Student: The target is an HK97 gp10 family phage protein from Hyphomicrobiales: MADFLSQVTDWVRETEGRIKAAFQESAQRVIEDMQRRVPVDTGFLRASLQVSNTVPVPADRSANEGTAYTYNPNAAALVIAGAKIGSTLYASYTAVYAARVNYGFVGTDALGRTYNQQGRHFIELALQRWPQIVDEVCRDLQSHVTGSR

The starting minibinder is: FSARILKPDNGTPTNVFIFRAGDETIPLLAMEFAREFEELEEELEEEDISEEELEERRRLMKEAFEKLMKKFEEADQ

In silico complex, binder last:
């Protein structure tokens, strides 16, 4: 008799966990898609991605001369793993030039050279996949038997 | 669940994007898990218990599901 109330409690906990995992995995997959699209030169732009569950990280960072940069996904993964249902995750590329690379730029420099830089749109292209990613994640969670990872 | 670029009203380009639990995915996900919930209820009906106890168990399971759905809706503000 008391075992039934325990079964309901376990089901609620497991369901909350599955939905939370779906959110976290979806966020990770779209960020990975974005990281595959972001242009790489020294790696600074790609490495400048920051995830926060409190406030957006400002885009005020500049590369140091002579420095090669490597993206460490562990910090983002840790913040995502702490996400709860109802959380807002803020992600941003914190390099000062990130918006110019994504959206493009038209202008002329002091040497009279004209730039018509096409936007790379690596943010939008990844975010357009969000509904498909969520659907895939939810189906993956539904199709797997407990303990099958 | 939603994911979108955070844009100020002046149209200034931003490099910030957000992820939230959104209305459009929570009902779909809950429907998939509700199917598993019904399977559990069917297993409980196979037990040799009274009709009154079965109805009480169904009520408890429905209340738990409704509280969970309400929790998701409130979290999505």
């Amino acid at each position: 008799m008391a075992d039934f109330l325990s079964q309901v409690t376990d089901w609620v906990r497991e369901t909350e966990g599955r939905i939370k995992a779906a959110f976290q995995e979806s966020a990770q997959r779209v960020i990975e898609d974005m990281q595959r699209r972001v242009p790489v030169d020294t790696g600074f732009l790609r490495a400048s991605l920051q995830v926060s569950n409190t406030v957006p990280v400002p885009a005020d960072r500049s590369a140091n001369e002579g420095t090669a940069y490597t993206y460490n996904p562990n910090a983002a993964a840790l913040v995502i793993a702490g996400a709860k249902i109802g959380s807002t995750l803020y992600a941003s590329y914190t390099a000062v030039y990130a918006a110019r690379v994504n959206y493009g730029f038209v202008g002329t420099d002091a040497l009279g050279r004209t730039y018509n830089q096409q936007g790379r749109h690596f943010i939008e292209l990844a975010l357009q996949r969000w509904p498909q990613i969520v659907d895939e994640v939810c189906r993956d969670l539904q199709s797997h038997v407990t303990g099958s990872r | 669940f939603s994911a979108r670029i955070l844009k100020p009203d002046n149209g200034t380009p931003t490099n910030v994007f957000i992820f939230r639990a959104g209305d459009e995915t929570i009902p779909l996900l809950a429907m998939e898990f509700a199917r598993e919930f019904e399977e559990l209820e069917e297993e409980l009906e196979e037990e040799d218990i009274s009709e009154e106890e079965l109805e009480e168990r169904r009520r408890l399971m429905k209340e738990a599901f409704e509280k969970l759905m309400k929790k998701f809706e409130e979290a999505d503000q």

Tutor: Every structure and binding outcome here comes from computation, not experiment.

Student: Should I expect proline in place of the binder's Asn15, threonine in place of Val16, alanine in place of Ile18 and leucine in place of Phe19 to change predicted binding?

Tutor: No, it stays about level, so the starting design remains the baseline. Along the binder strand that pairs with the target, Leu19 keeps the backbone hydrogen bond to target Leu89 but loses target Val30 and Ile31. Pro15 adds packing around target Tyr103, so gains may offset losses.

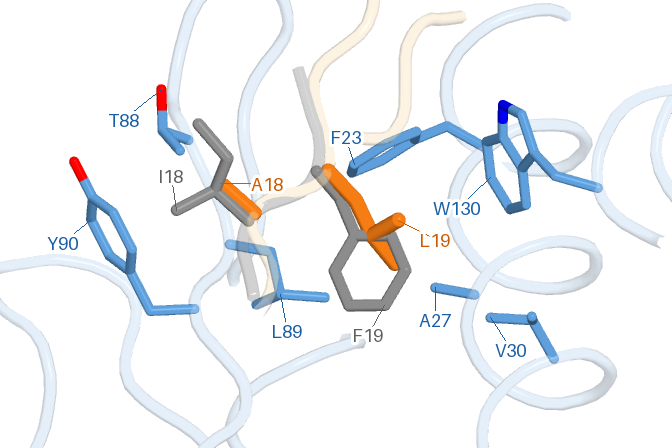
Leucine in place of Phe19 and alanine in place of Ile18 near target Phe23 and Tyr90, with old side chains gray, new ones orange and target residues blue. Dashes in these pictures mark polar contacts in a single prediction; some don't hold up in repeat predictions, and the text doesn't count them.

Student: True or false: with aspartate in place of Ser2, serine in place of Ala3, arginine in place of Ala21 and tyrosine in place of Arg57, predicted binding falls below the baseline.

Tutor: True, and no reliable complex emerges. Binder Ala3 rests on target Trp130 and Arg57 on target Phe4, but without a pose, no single mutation can be blamed.

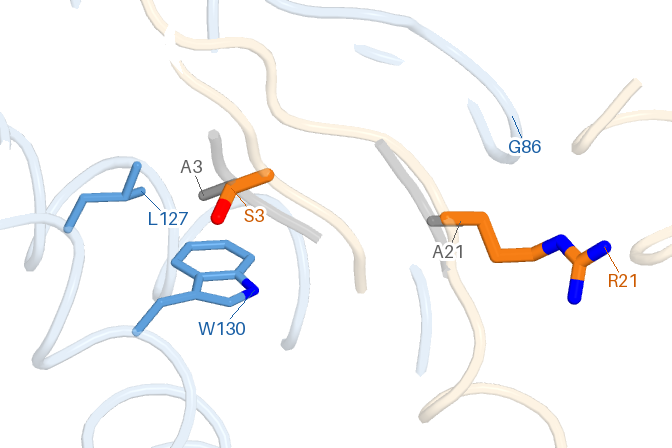
Serine in place of Ala3 and arginine in place of Ala21, with target Gly86, Leu127 and Trp130.

Student: Would valine in place of Phe17 with alanine in place of Ile18 bind less well in the prediction?

Tutor: No, about as well. Val17 reaches fewer residues but keeps target Met34, Leu127 and the backbone bond to Ala91. Strand pairing may matter more here than side-chain bulk.

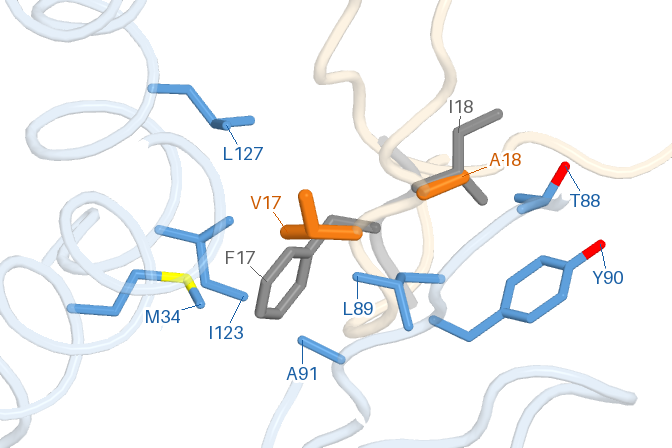
Valine in place of Phe17 and alanine in place of Ile18, with target Met34, Tyr90 and Leu127.

Student: Should lysine in place of Arg4, glutamate in place of Phe37, aspartate in place of Met61 and glutamine in place of Leu68 leave predicted binding intact?

Tutor: No, it worsens, and the binder's placement becomes uncertain. Binder Phe37 and Leu68 cover target Trp11, and Met61 covers target Phe4. Polar replacements probably suit that oily surface poorly.

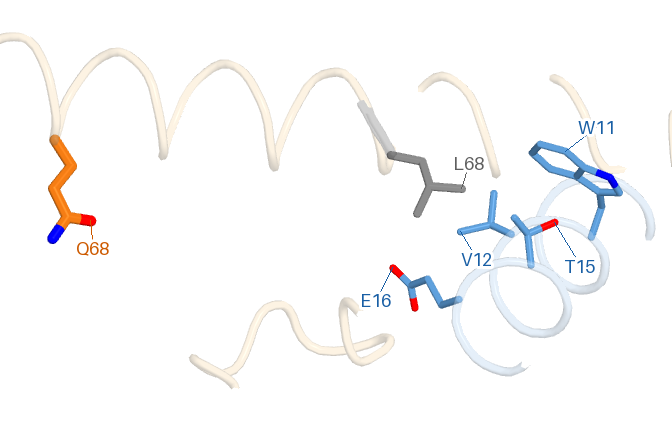
Glutamine in place of Leu68, laid onto the baseline's pose beside target Trp11, Val12, Thr15 and Glu16.

Student: True or false: alanine in place of Arg4 and tryptophan in place of Phe17 weaken modelled binding.

Tutor: False; it is about the same. Binder position 4 only grazes the target either way. Trp17 adds target Ser92 and Ile123 to phenylalanine's contacts, without evident benefit.

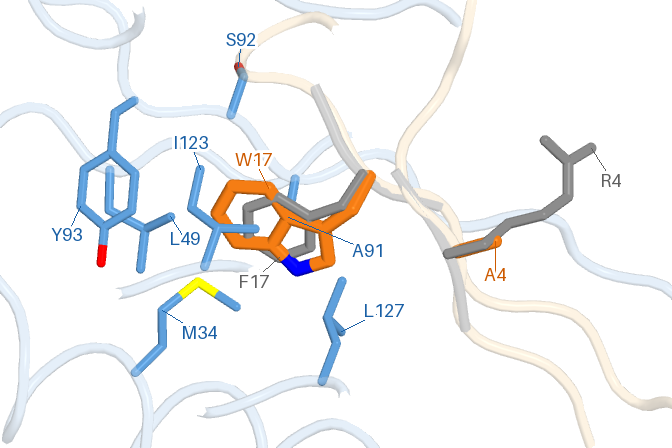
Tryptophan in place of Phe17 and alanine in place of Arg4, with target Met34, Ile123 and Leu127.

Student: Would tyrosine in place of Phe17, glycine in place of Arg20, phenylalanine in place of Glu32 and lysine in place of Glu36 lower predicted affinity?

Tutor: No, they raise it, and this becomes the baseline. Where Glu32 had no stable contact, Phe32 lies against target Thr15, Arg18, Ile19, Leu141 and Val145, plausibly burying nonpolar surface. Gly20 makes backbone bonds to target Gly86 and Ser87. Position 36 trades a salt bridge with target Arg18 for packing on target Trp11, and Tyr17 moves to target Thr88 and Tyr90. The pose shifts too, so credit cannot be assigned.

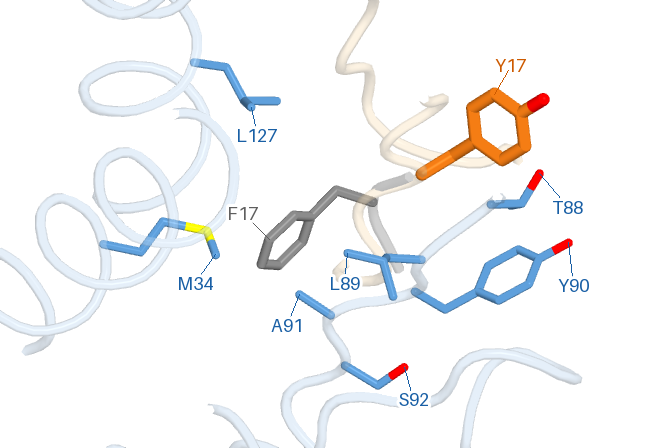
Tyrosine in place of Phe17, with target Met34, Thr88, Tyr90 and Leu127.

Student: Should I expect glutamate in place of Met31 and tryptophan in place of Phe32 to change computed binding?

Tutor: Yes, much for the worse. Glu31 scarcely reaches target Gln142, which methionine packed against, and Trp32 loses target Leu141 and Val145. Both loosen contact with the same target helix.

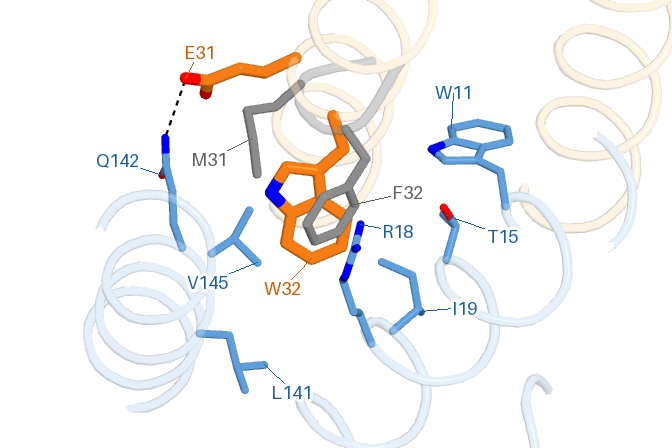
Tryptophan in place of Phe32 and glutamate in place of Met31, with target Leu141, Gln142 and Val145.

Student: True or false: predicted binding drops with isoleucine in place of both Leu6 and Thr14, histidine in place of Glu38 and arginine in place of Phe72.

Tutor: True, sharply. Arg72 gives up phenylalanine's packing on target Glu16, Ile19 and Ile85, and Ile6 loses target Pro56 and Tyr90. Ile14 gains a backbone bond to target Tyr93, apparently too little compensation. Position 38 stays off the interface.

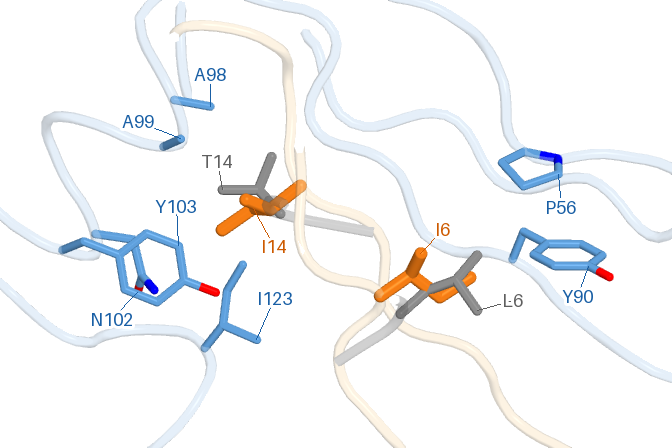
Isoleucine in place of Thr14 and Leu6, with target Pro56, Tyr90 and Tyr103.

Student: Would leucine in place of Phe19 with phenylalanine in place of Thr25 be predicted to bind less well?

Tutor: No, better, giving a new baseline. Thr25 touched only target Ile19; Phe25 also reaches Ala22, Phe23, Trp130, Val134 and Cys138, a hydrophobic patch suited to a ring, partly taking over from binder Phe1. Position 19, which touched only target Gly86 in the shifted pose, regains target Phe23, Ala27, Val30 and the Leu89 backbone bond. Either mutation could contribute.

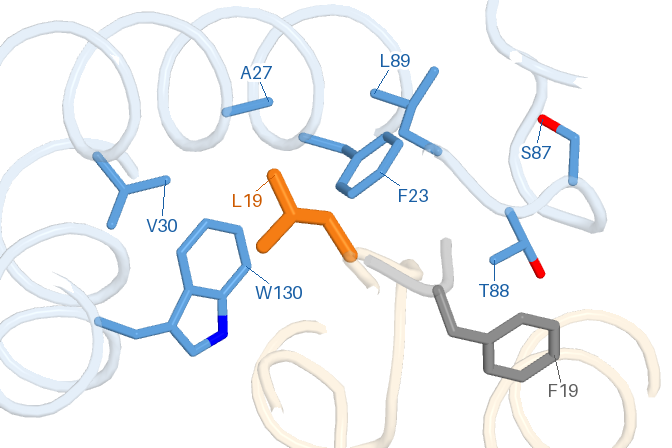
Leucine in place of Phe19, with target Phe23, Ala27, Val30 and Leu89.

Student: Should glycine in place of Ala3 and phenylalanine in place of Leu29 leave modelled binding intact?

Tutor: No, it declines. Phe29 keeps target Ile19 and adds Thr15, but Gly3 only brushes target Trp130. Losing alanine's methyl may cost packing and loosen the strand, though the ring could also be responsible.

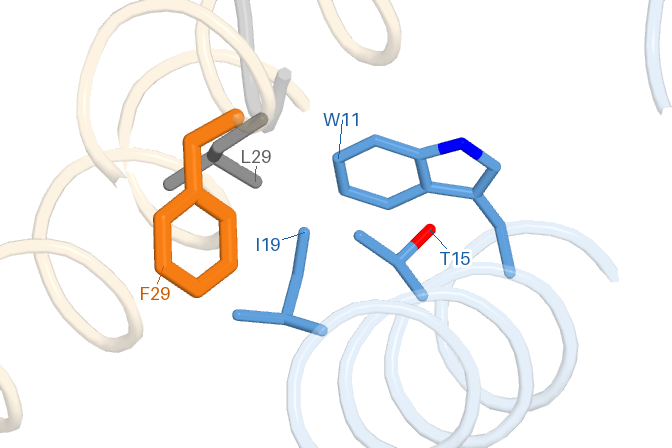
Phenylalanine in place of Leu29, with target Trp11, Thr15 and Ile19.

Student: True or false: tyrosine in place of Ile5, tryptophan in place of Leu6, glutamine in place of Phe32 and leucine in place of Glu43 reduce predicted affinity.

Tutor: False; it holds about even. Gln32 loses target Val145 but hydrogen-bonds to target Arg18, so a ring seems optional there. Tyr5 exchanges target Glu124 for Tyr103, while Trp6 and Leu43 make no lasting contact.

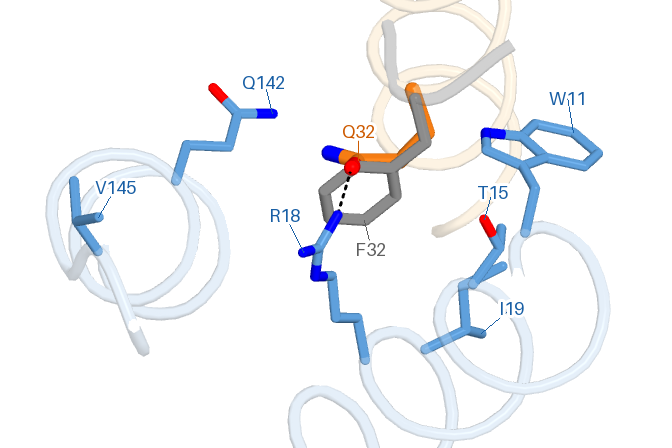
Glutamine in place of Phe32, with target Thr15, Arg18 and Val145.

Student: Would alanine in place of Phe25 with leucine in place of Phe32 bind less well in the model?

Tutor: Yes, far less well. Ala25 loses the whole hydrophobic patch, which binder Phe1 partly reoccupies, and Leu32 retains only target Thr15. Since glutamine was tolerated at 32, I suspect mainly the loss of Phe25, though neither change is isolated.

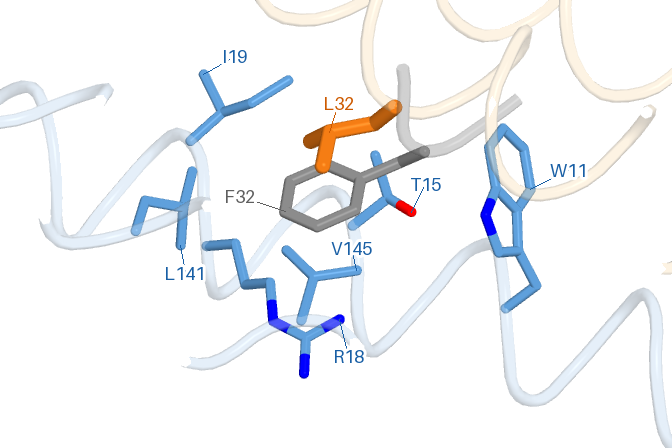
Leucine in place of Phe32, with target Thr15, Arg18 and Val145.

Student: Should I expect glutamine in place of Leu28 and tryptophan in place of Phe65 to alter predicted binding?

Tutor: Yes, it falls steeply, leaving no trustworthy pose. Binder Leu28 packs against target Cys138 and Gln142, where a polar amide may fit poorly. Phe65 only skims target Trp11, but a larger ring might disturb the binder's fold.

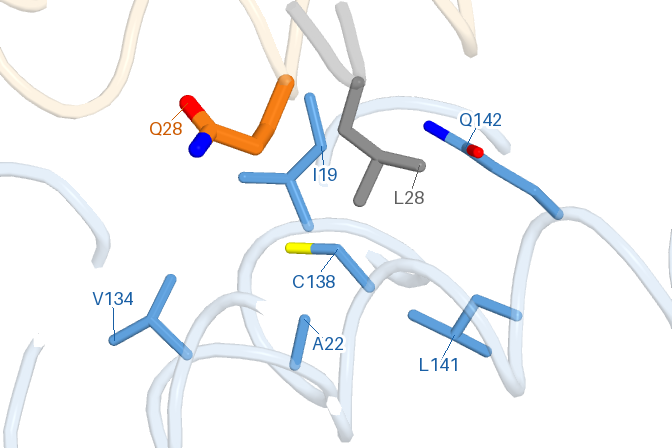
Glutamine in place of Leu28, laid onto the baseline's pose near target Cys138, Leu141 and Gln142.

Student: True or false: arginine in place of Ala3, lysine in place of Ile5, glutamate in place of Tyr17 and leucine in place of Phe33 weaken computed binding.

Tutor: False; it changes little. Arg3 still meets target Trp130, and Leu33 target Trp11. Yet Lys5 loses its packing, and Glu17 moves to target Thr88 and Tyr90, losing the Ala91 backbone bond. A new backbone bond from binder Thr14 to target Tyr93 may compensate, but the contacts don't fully explain this.

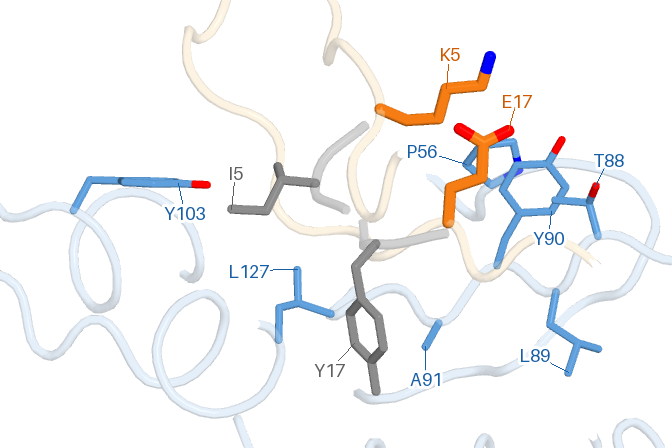
Glutamate in place of Tyr17 and lysine in place of Ile5, with target Thr88, Tyr90 and Tyr103.

Student: Would alanine in place of Val16 with valine in place of Tyr17 lower predicted affinity?

Tutor: No, it improves, and this becomes the baseline. Both touch less: Ala16 keeps target Ser92, and Val17 keeps target Leu127 and the Ala91 backbone bond. However, binder Asn15 gains a hydrogen bond to target Val57's backbone, and binder Leu19 trades target Trp130 for Ile31. Perhaps the slimmer pair lets the strand settle better, although valine brought no gain in an earlier combination.

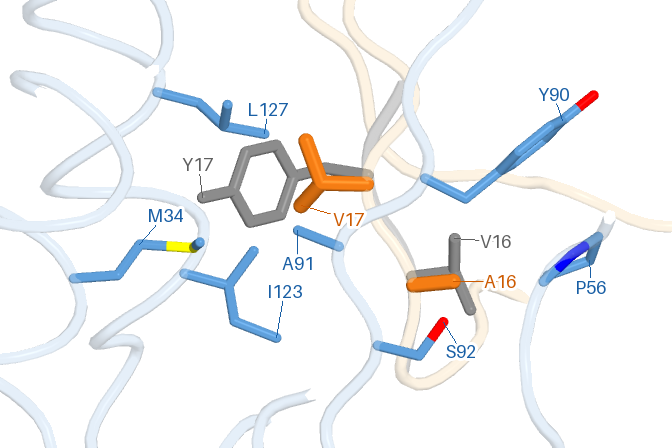
Valine in place of Tyr17 and alanine in place of Val16, with target Ala91, Ser92 and Leu127.

Student: Should phenylalanine in place of Leu28 and arginine in place of Met31 leave modelled binding intact?

Tutor: No, it becomes much worse. Leu28 touches target Ile19, Cys138, Leu141 and Gln142, whereas Phe28 keeps only Cys138. Arg31 loses target Gln142, and binder Phe25 loses target Trp130. The ring may be too bulky to seat properly.

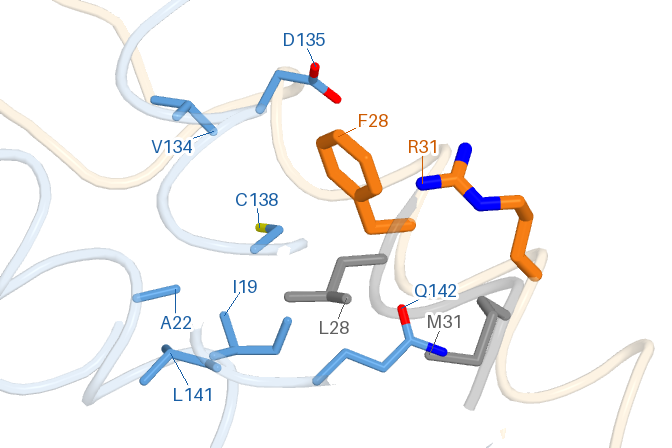
Phenylalanine in place of Leu28 and arginine in place of Met31, with target Ile19, Cys138 and Gln142.

Student: True or false: phenylalanine in place of Leu28 with tryptophan in place of Leu29 weakens predicted binding.

Tutor: True, greatly. Trp29 adds target Arg18, but Phe28 again misses target Ile19 and Leu141, and binder Phe25 again loses target Trp130. That repetition points toward Phe28 without proving it.

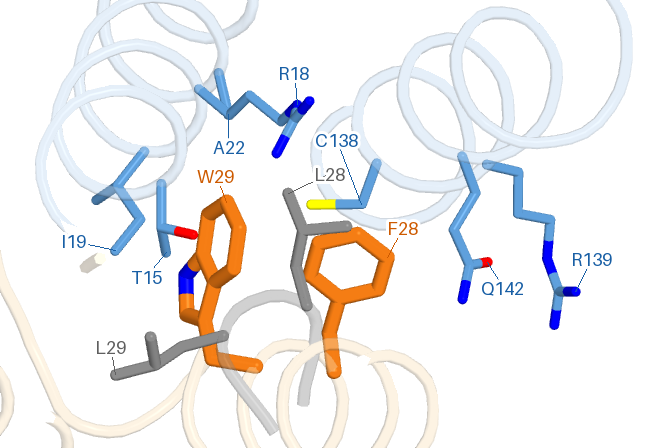
Phenylalanine in place of Leu28 and tryptophan in place of Leu29, with target Arg18, Ile19 and Cys138.

Student: Which design is best overall?

Tutor: The baseline carrying Ala16, Val17, Leu19, Gly20, Phe25, Phe32 and Lys36. It has a confidently modelled interface and is predicted to bind far better than the start: FSARILKPDNGTPTNAVILGAGDEFIPLLAMFFARKFEELEEELEEEDISEEELEERRRLMKEAFEKLMKKFEEADQ

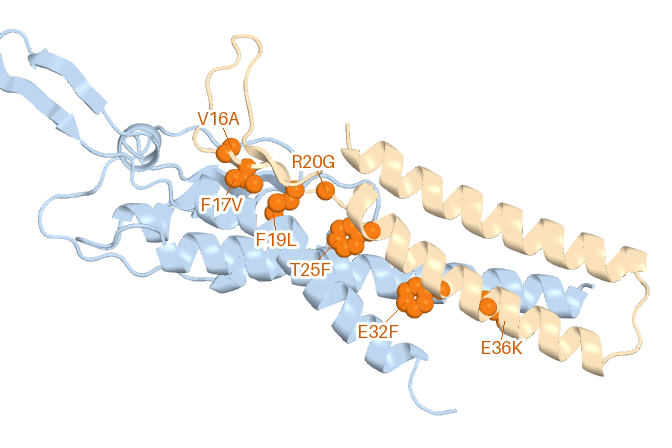
The final complex, with the target pale blue, the binder pale orange and side chains that differ from the start as orange spheres.

Student: What does this target want from a binder?

Tutor: The predictions favor hydrophobic helix packing alongside a paired strand. On the binder's first helix, they favor an aromatic at 25 against target Phe23, Trp130 and Val134, leucines at 28 and 29 against target Ile19, and methionine at 31 against target Gln142. Phenylalanine suits 32, though glutamine can serve. On the second helix, they favor nonpolar Leu68 and Phe72 over target Trp11, Ile19 and Ile85.

The binder's strand does best with compact side chains at 16 and 17, leucine at 19, and backbone bonds to target Leu89 and Ala91, although 17 accepts varied residues.

The predictions argue against shrinking 25, glycine at 3, rings at 28 or 29, a polar residue at 28, and charges at 31 or on the nonpolar face of the second helix. Each of those changes came with other mutations, so these warnings remain inferences.